# Tuning a nanobody against a clostridial acyl carrier protein

The starting design is a 112-residue nanobody that rests all three of its binding loops, the CDRs, on a mostly helical face of an acyl carrier protein from Clostridia.

Target sequence: MSCADKVKELIAKQLNKPVADITEEKDVKVDLGADSLDVVDMIMSFEDEFGISVPDEEAVNIKTVGDIIKLIDEKASK

Starting design: EVQLVESGGGLVQAGGSLRLSCVASGITDGLLWMAWYRQPPGNERDWVATIRGDRIEYADSVKGRFTVSRDNAKNTLYLQMNSLEPEDTATYYCWDFINDIWGQGTLVTVSS

In silico complex, binder last:
């Protein structure tokens, strides 16, 4: 399973939405309805799943599903 | 209304210790995601440490010397600073990620 597929599964699970709704252009708050606690939980889940660390200043700049996938790809490609 | 107030800064000699406090008011989330930053005179604000739930991470420059702790009963975040060096001189700020607010800062001056 690709990083992108796993990211979408984690987001869908956190927000209780169908995976098909989780597309890269979607804003996690505006389009998918995540609140600030959802964002905290999602980021911690990504860190645990992929064995990575996401700095606060990178976390605060995340807006879309695509932003998340790109960030994780960059950190996991090591 | 959420507010953060830092205190505990002051003048200390190199090798000394200080403990900073960040008192939060109006926060209902238990200080889930908090950080310390510092701004040396004439420079940009640098990351110092972050606490996320039970996980704490430190900048390399402070590992082993600084310790973050949290007292939810007092809604207070602490930064214990040991073995202080002149390079640690800065205004120290706490930051609440969830509410995206900063405190006013507390000045730490480390003299040789």
């Amino acid at each position: 399973m690709s990083c992108a597929d796993k990211v979408k599964e984690l987001i869908a699970k956190q927000l209780n939405k169908p995976v098909a709704d989780i597309t890269e252009e979607k804003d996690v708050k505006v389009d998918l309805g995540a609140d600030s606690l959802d964002v905290v939980d999602m980021i911690m889940s990504f860190e645990d799943e992929f064995g990575i660390s996401v700095p606060d200043e990178e976390a605060v700049n995340i807006k879309t599903v695509g932003d998340i996938i790109k960030l994780i790809d960059e950190k996991a490609s090591k | 209304e959420v507010q953060l107030v830092e205190s505990g800064g002051g003048l200390v000699q190199a090798g000394g210790s200080l403990r900073l406090s960040c008192v939060a008011s109006g926060i209902t989330d238990g200080l889930l995601w908090m950080a310390w930053y510092r701004q040396p005179p004439g420079n940009e604000r640098d990351w110092v440490a972050t606490i996320r739930g039970d996980r704490i991470e430190y900048a390399d420059s402070v590992k082993g010397r600084f310790t973050v702790s949290r007292d939810n009963a007092k809604n207070t975040l602490y930064l214990q600073m040991n073995s202080l060096e002149p390079e640690d001189t800065a205004t120290y700020y706490c930051w609440d990620f969830i509410n995206d607010i900063w405190g006013q800062g507390t000045l730490v001056t480390v003299s040789s």

All structures and outcomes here come from computation, not experiment. Residues are numbered sequentially along each chain, with no antibody numbering scheme.

In CDR1, Leu32 lies against target Leu37, while Trp33 covers target Val40, Ile43, Asp56 and Ala59. In CDR2, Thr50 hydrogen-bonds to target Asp56, and Arg52 and Arg55 pair with acidic side chains. From CDR3, Trp95 meets target Asp56, Phe97 meets target Ala59 and Val60, and Ile98 meets target Ser36.

Each design adds one mutation to the running best and is compared with it. The starting design holds that place first.

## 1. Arg55 to His

Problem: What happens when binder Arg55, in CDR2, becomes histidine?

Solution: The design ranks worse. Arginine forms salt bridges with target Glu47 and Asp48, whereas the variant cannot be placed with confidence. Histidine is shorter and mostly neutral, so it probably cannot serve those two acids.

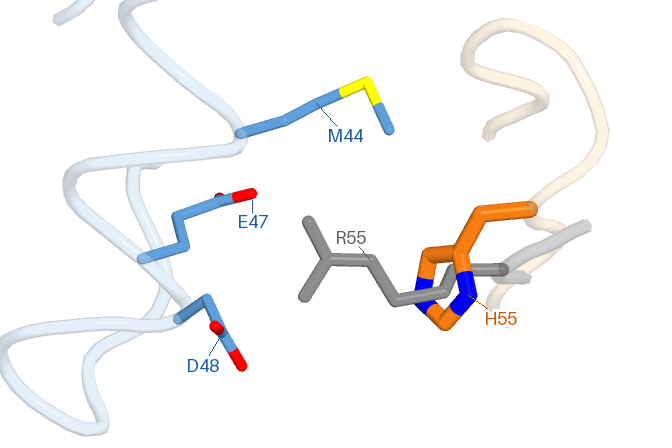
Arg55 to His, with the old side chain in gray, the new one in orange, and target Met44, Glu47 and Asp48 in blue. The close-ups each come from a single predicted structure, whose polar contacts are dashed; the discussion ignores those that don't recur across predictions.

## 2. Trp33 to Arg

Problem: How does the binder fare with arginine replacing Trp33 in CDR1?

Solution: It ranks worse. Tryptophan covers target Val40, Ile43 and Ala59 while hydrogen-bonding to target Asp56. No reliable pose emerges with arginine, whose charge might suit the aspartate but seems a poor match for the hydrophobic patch.

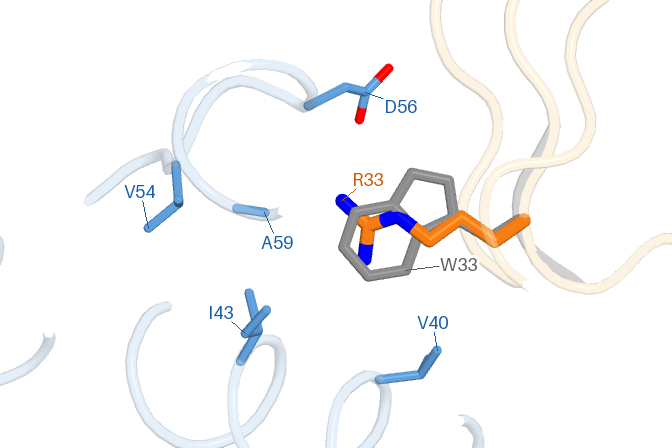
Trp33 to Arg, overlaid on the earlier pose, with target Val40, Ile43, Asp56 and Ala59.

## 3. Trp33 to Gln

Problem: What does glutamine do in place of binder Trp33?

Solution: This design also ranks worse, and its placement is uncertain. Glutamine can donate a hydrogen bond, as tryptophan does to target Asp56, but it has no broad nonpolar face. Both replacements suggest that the ring itself matters.

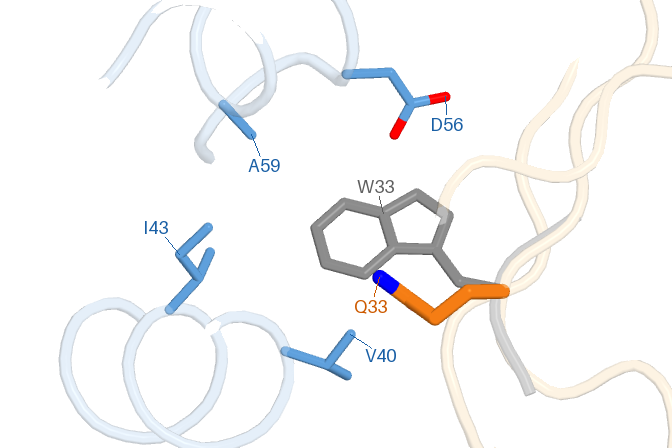
Trp33 to Gln, overlaid on the earlier pose, with target Val40, Ile43, Asp56 and Ala59.

## 4. Asp29 to Val

Problem: What follows from changing binder Asp29, in CDR1, to hydrophobic valine?

Solution: The ranking gets worse. Aspartate has no consistent partner on the target in the starting design, and the variant yields no dependable pose, so the contacts do not explain the result.

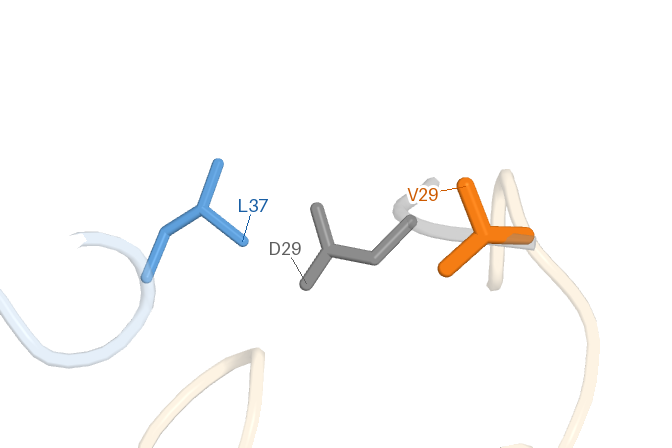
Asp29 to Val, shown with target Leu37.

## 5. Ala35 to His

Problem: How does the binder respond when Ala35, in CDR1, grows into histidine?

Solution: It comes out worse. Alanine only grazes target Asp56, and the histidine design has no trustworthy pose. A ring here may crowd the binder side chains gathered around that aspartate.

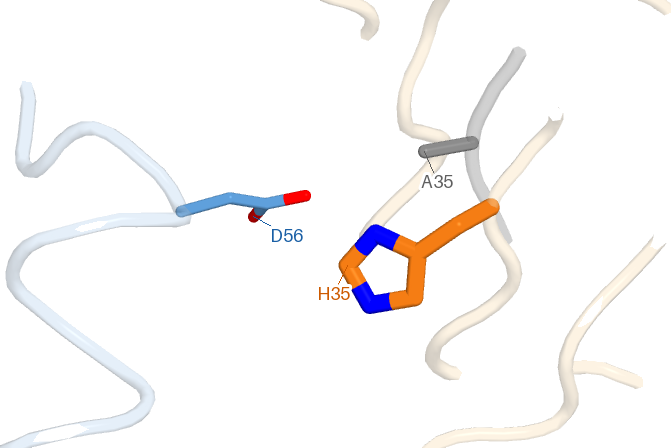
Ala35 to His, shown with target Asp56.

## 6. Arg52 to Gln

Problem: What is the effect of turning binder Arg52, in CDR2, into glutamine?

Solution: The mutation ranks worse. Arginine makes salt bridges to target Glu47 and Asp56, plus a hydrogen bond to the backbone of target Val54. The variant's position is unresolved, but a neutral amide cannot supply the charge pairing, which is the likely cost.

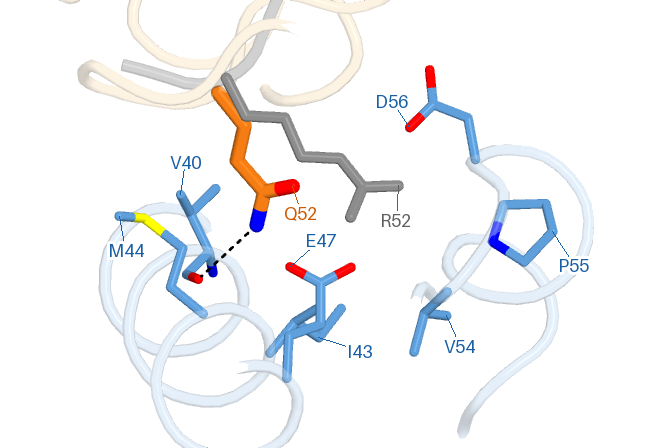
Arg52 to Gln, with target residues including Glu47, Val54 and Asp56.

## 7. Arg52 to Tyr

Problem: Where does the design land with tyrosine replacing binder Arg52?

Solution: It ranks worse than the running best and lacks a convincing pose. Tyrosine offers bulk and a hydroxyl, but apparently neither substitutes for a positive charge between target Glu47 and Asp56.

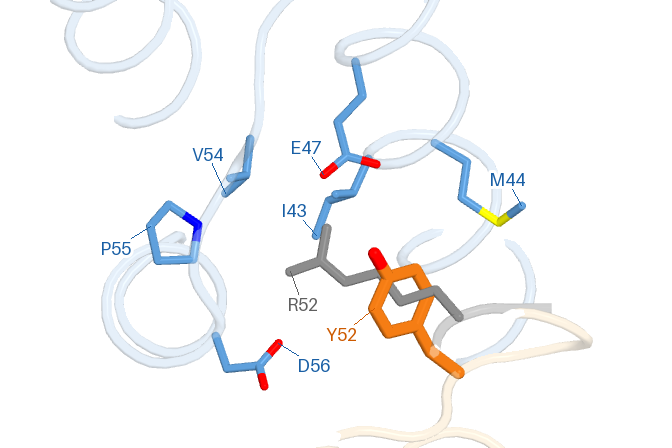
Arg52 to Tyr, with target residues including Ile43, Glu47 and Asp56.

## 8. Glu57 to Arg

Problem: What comes of reversing a CDR2 charge, binder Glu57 to Arg?

Solution: The design ranks better and becomes the running best. Glutamate scarcely reaches target Ser53, while arginine hydrogen-bonds to it. Elsewhere, binder Leu32 gains contact with target Ser36. Beyond the new bond, trading a negative charge for a positive one probably suits this acidic surface.

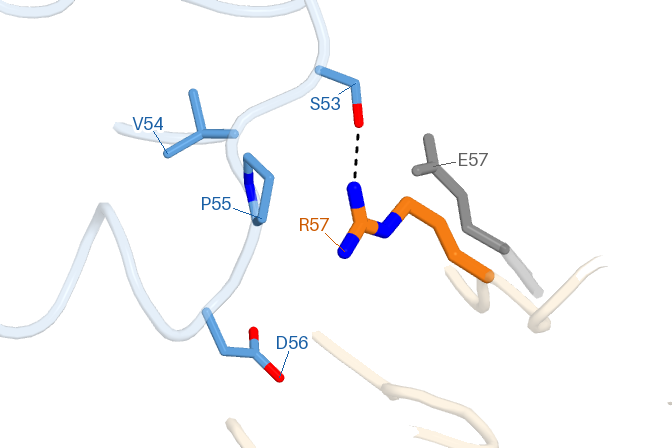
Glu57 to Arg, shown with target Ser53, Val54, Pro55 and Asp56.

## 9. Arg52 to His

Problem: With Arg57 now in the binder, what does changing its Arg52 to histidine do?

Solution: The result is far worse. No clear pose replaces the one in which arginine links target Glu47, Val54 and Asp56. Histidine probably has too little reach and too little charge for that job.

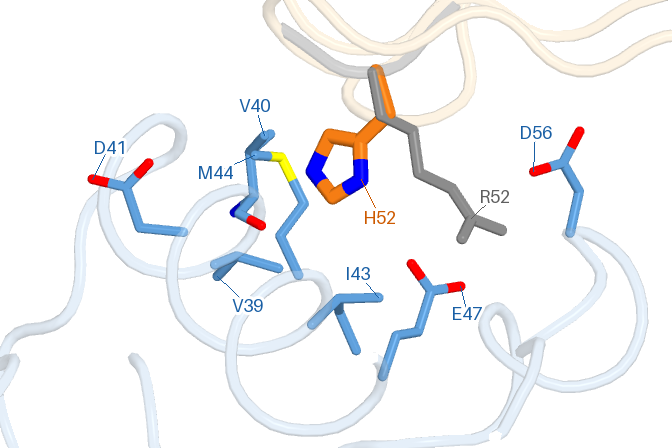
Arg52 to His, overlaid on the earlier pose, with target residues including Ile43, Glu47 and Asp56.

## 10. Arg52 to Ile

Problem: How does isoleucine perform in place of binder Arg52?

Solution: It ranks far worse, with no reliable placement. A hydrocarbon side chain can form neither the salt bridges nor the hydrogen bond that arginine makes. All four replacements lack a long, positively charged side chain, which seems to be what this site needs.

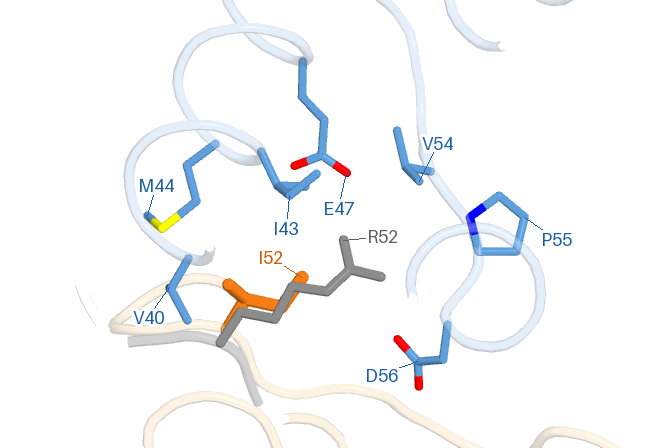
Arg52 to Ile, with target residues including Glu47, Val54 and Asp56.

## 11. Gly53 to Tyr

Problem: What changes when binder Gly53, in CDR2, becomes tyrosine?

Solution: The ranking is essentially unchanged, and the mutation is not kept. Glycine just brushes target Val40. Tyrosine lies against target Val40 and Met44 and hydrogen-bonds to target Asp41, while binder Leu32 loses touch with target Ser36. There appears to be room for a side chain, though filling it is no guarantee of a gain.

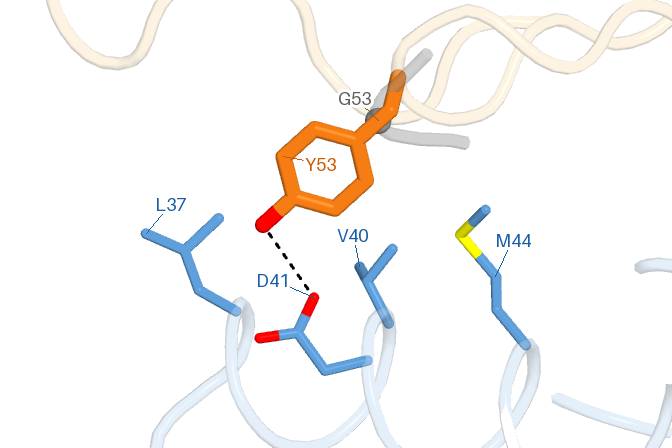
Gly53 to Tyr, shown with target Leu37, Val40, Asp41 and Met44.

## 12. Thr50 to Leu

Problem: What happens if leucine takes over from binder Thr50 in CDR2?

Solution: This one ranks far worse. Threonine sits against target Asp56 and hydrogen-bonds to it, and the variant cannot be positioned reliably. Leucine removes the hydroxyl and presumably pushes nonpolar bulk against a charged group.

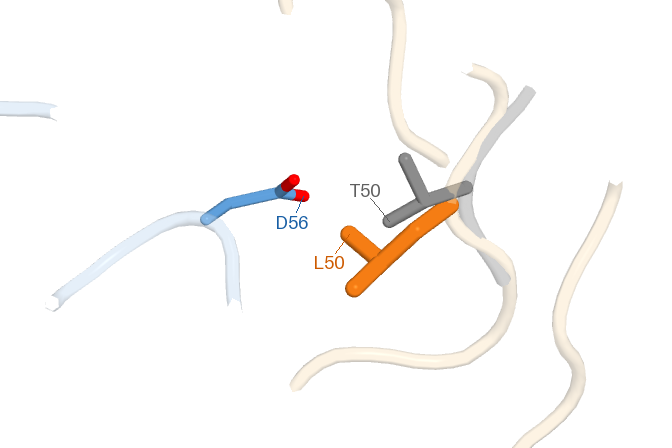
Thr50 to Leu, overlaid on the earlier pose, with target Asp56.

## 13. Ala35 to Gly

Problem: How does the binder respond when Ala35 shrinks to glycine?

Solution: It ranks worse. Alanine's contact with target Asp56 is slight, and the variant's pose is uncertain. Since a larger and a smaller residue both do worse, the methyl group may be a close fit that supports the surrounding structure.

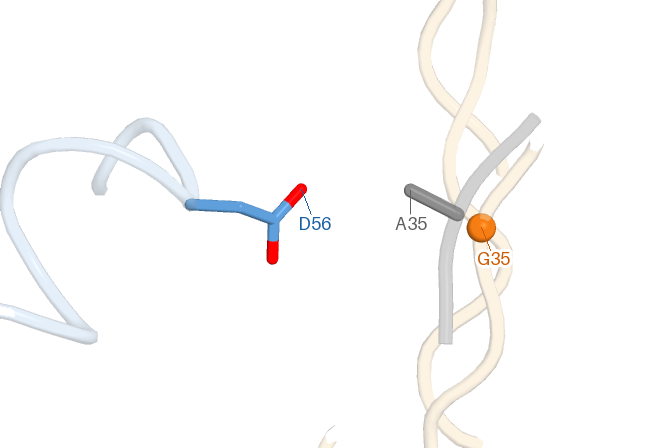
Ala35 to Gly, shown with target Asp56.

## 14. Ile98 to Tyr

Problem: What does tyrosine do in place of binder Ile98 in CDR3?

Solution: The design ranks far better and takes over as the running best. Isoleucine rests only on target Ser36. Tyrosine keeps that contact, adds a hydrogen bond to the serine's backbone and reaches target Val39. A broad ring with a polar tip plausibly suits this partly polar, partly hydrophobic spot.

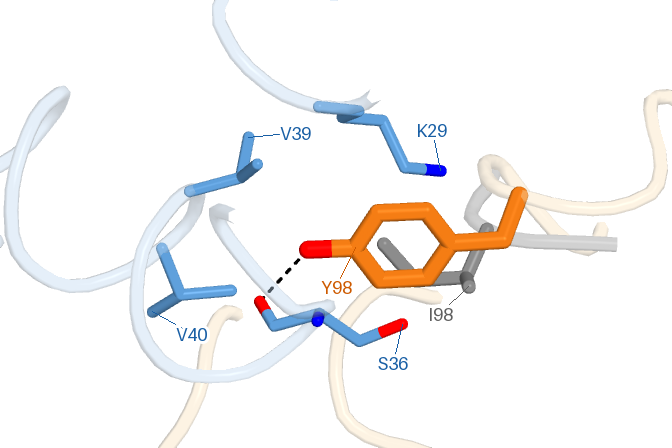
Ile98 to Tyr, shown with target Lys29, Ser36, Val39 and Val40.

## 15. Arg55 to Thr

Problem: Where does the design land when binder Arg55 becomes threonine?

Solution: Its ranking is far worse. In the running best, arginine leans on target Met44 and pairs with target Glu47 and Asp48. The threonine design has no dependable pose. Like histidine, threonine probably lacks the length and charge to engage these acids.

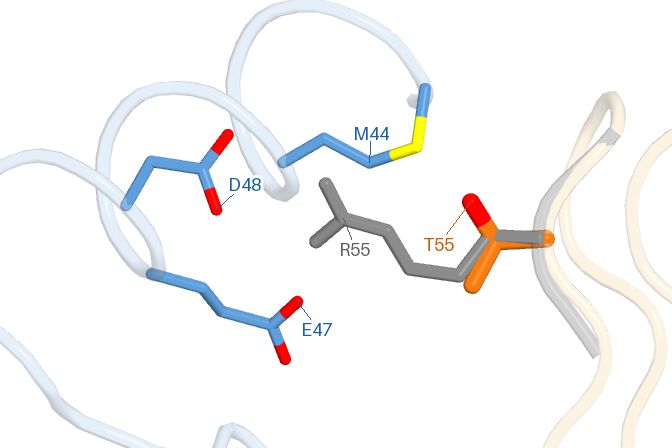
Arg55 to Thr, overlaid on the earlier pose, with target Met44, Glu47 and Asp48.

## 16. Leu32 to Pro

Problem: What is the effect of replacing binder Leu32, in CDR1, with proline?

Solution: The design ranks worse, so leucine stays. Proline retains the contacts with target Ser36 and Leu37 and adds target Val40. Binder Trp33 picks up target Val39. Binder Tyr98 meets target Lys29 and hydrogen-bonds to it through its own backbone, but loses its bond to the backbone of target Ser36. These mixed changes do not clearly explain the drop.

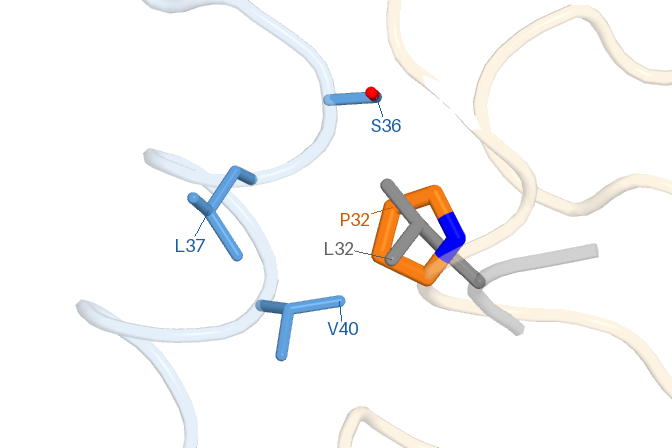
Leu32 to Pro, shown with target Ser36, Leu37 and Val40.

## 17. Gly53 to Lys

Problem: What changes when binder Gly53 becomes lysine?

Solution: The mutation ranks better and is carried forward. Where glycine hardly meets the target, lysine stretches across target Leu37, Val40 and Met44 and forms a salt bridge with target Asp41. Binder Arg52 also gains contact with target Val40. Tyrosine covered similar ground in an earlier design without benefit, so the charged tip may make the difference.

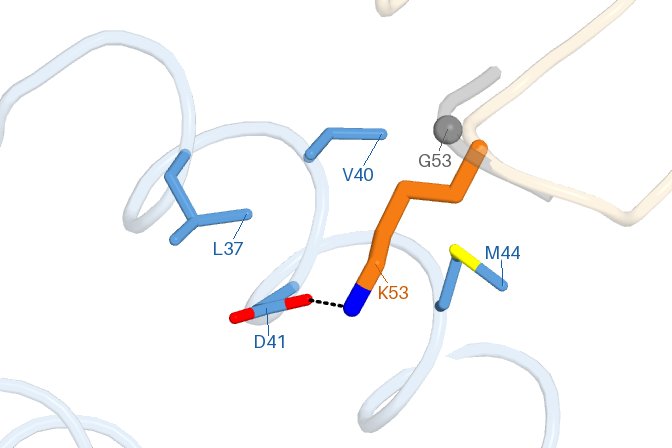
Gly53 to Lys, shown with target Leu37, Val40, Asp41 and Met44.

## 18. Asp100 to Gln

Problem: What follows from changing binder Asp100, in CDR3, to neutral glutamine?

Solution: The design comes out far worse. Aspartate has no lasting target contact, and glutamine only skims target Val60. Although binder Trp33 gains packing against target Asp56, binder Arg52, Trp95 and Tyr98 lose target Val40, Val60 and Val39, respectively. The aspartate may work indirectly, by holding CDR3 in shape.

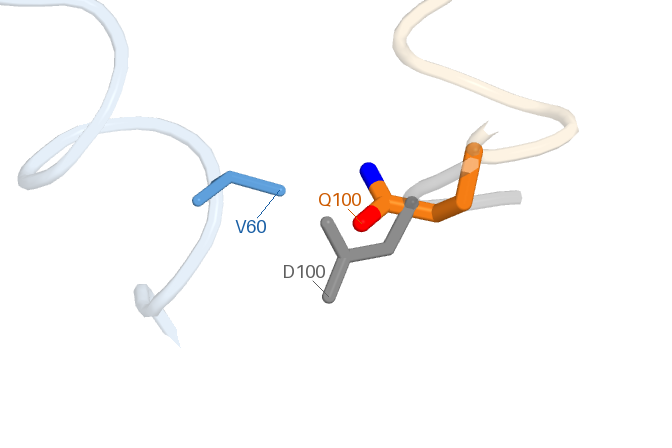
Asp100 to Gln, shown with target Val60.

## 19. Leu32 to Pro

Problem: How does binder Leu32 to Pro fare on the current running best?

Solution: This time it ranks better and is kept. Proline holds on to target Ser36 and trades target Leu37 for Val40. Binder Trp33 gains packing against target Val39 and Asp56, and binder Phe97 also reaches that valine. Binder Tyr98 again loses its bond to the backbone of target Ser36.

Only binder Lys53 separates this design from design 16, so the outcome depends on that residue. One possibility is that lysine covers target Leu37, freeing the proline to settle toward target Val40.

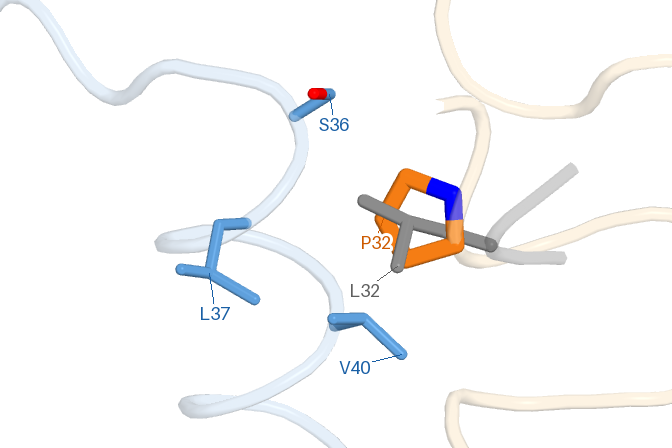
Leu32 to Pro, drawn beside target Ser36, Leu37 and Val40.

## The final design

The overall best is design 19, which carries Leu32 to Pro, Gly53 to Lys, Glu57 to Arg and Ile98 to Tyr. It ranks far better than the start, and its interface is predicted with confidence.

Final sequence: EVQLVESGGGLVQAGGSLRLSCVASGITDGLPWMAWYRQPPGNERDWVATIRKDRIRYADSVKGRFTVSRDNAKNTLYLQMNSLEPEDTATYYCWDFYNDIWGQGTLVTVSS

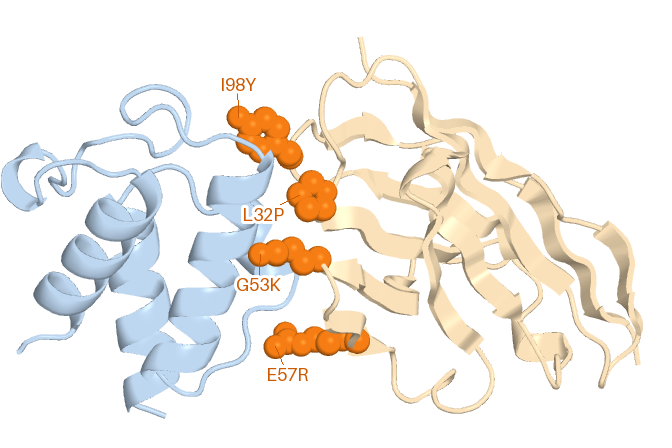
The whole final complex, with the target in pale blue, the binder in pale orange and the side chains that differ from the start as orange spheres.

## What this target wants from a binder

The predictions favor long, positive side chains in CDR2, facing the target's acids. In the final model, binder Arg52 pairs with target Glu47 and Asp56, binder Arg55 with target Glu47 and Asp48, and binder Lys53 with target Asp41. Binder Arg57 joins in at target Glu47 while hydrogen-bonding to target Ser53.

They also favor aromatic rings over the neighboring hydrophobic surface. Binder Trp33 covers target Val39, Val40, Ile43 and Ala59. Binder Trp95 and Phe97 extend the coverage to target Val60, although neither was varied. Binder Tyr98, the largest single gain, ends up against target Lys29, Asp35, Ser36 and Val39, with hydrogen bonds to that lysine and to the backbone of target Ala34.

Near target Asp56, the preferred binder residues are the small, hydroxyl-bearing Thr50 and the compact Ala35. Proline at binder position 32 is favored only in the design that also has Lys53.

The predictions argue against shortening or neutralizing binder Arg52 and Arg55, removing the ring of Trp33, putting nonpolar bulk at position 50 or resizing Ala35. They also caution against stripping acids from the binder simply because the target is acidic. Binder Asp29 finishes close to the like charge of target Asp35, yet valine there ranks worse in the starting design, and Asp100 to Gln ranks far worse even though that aspartate makes no steady contact with the target.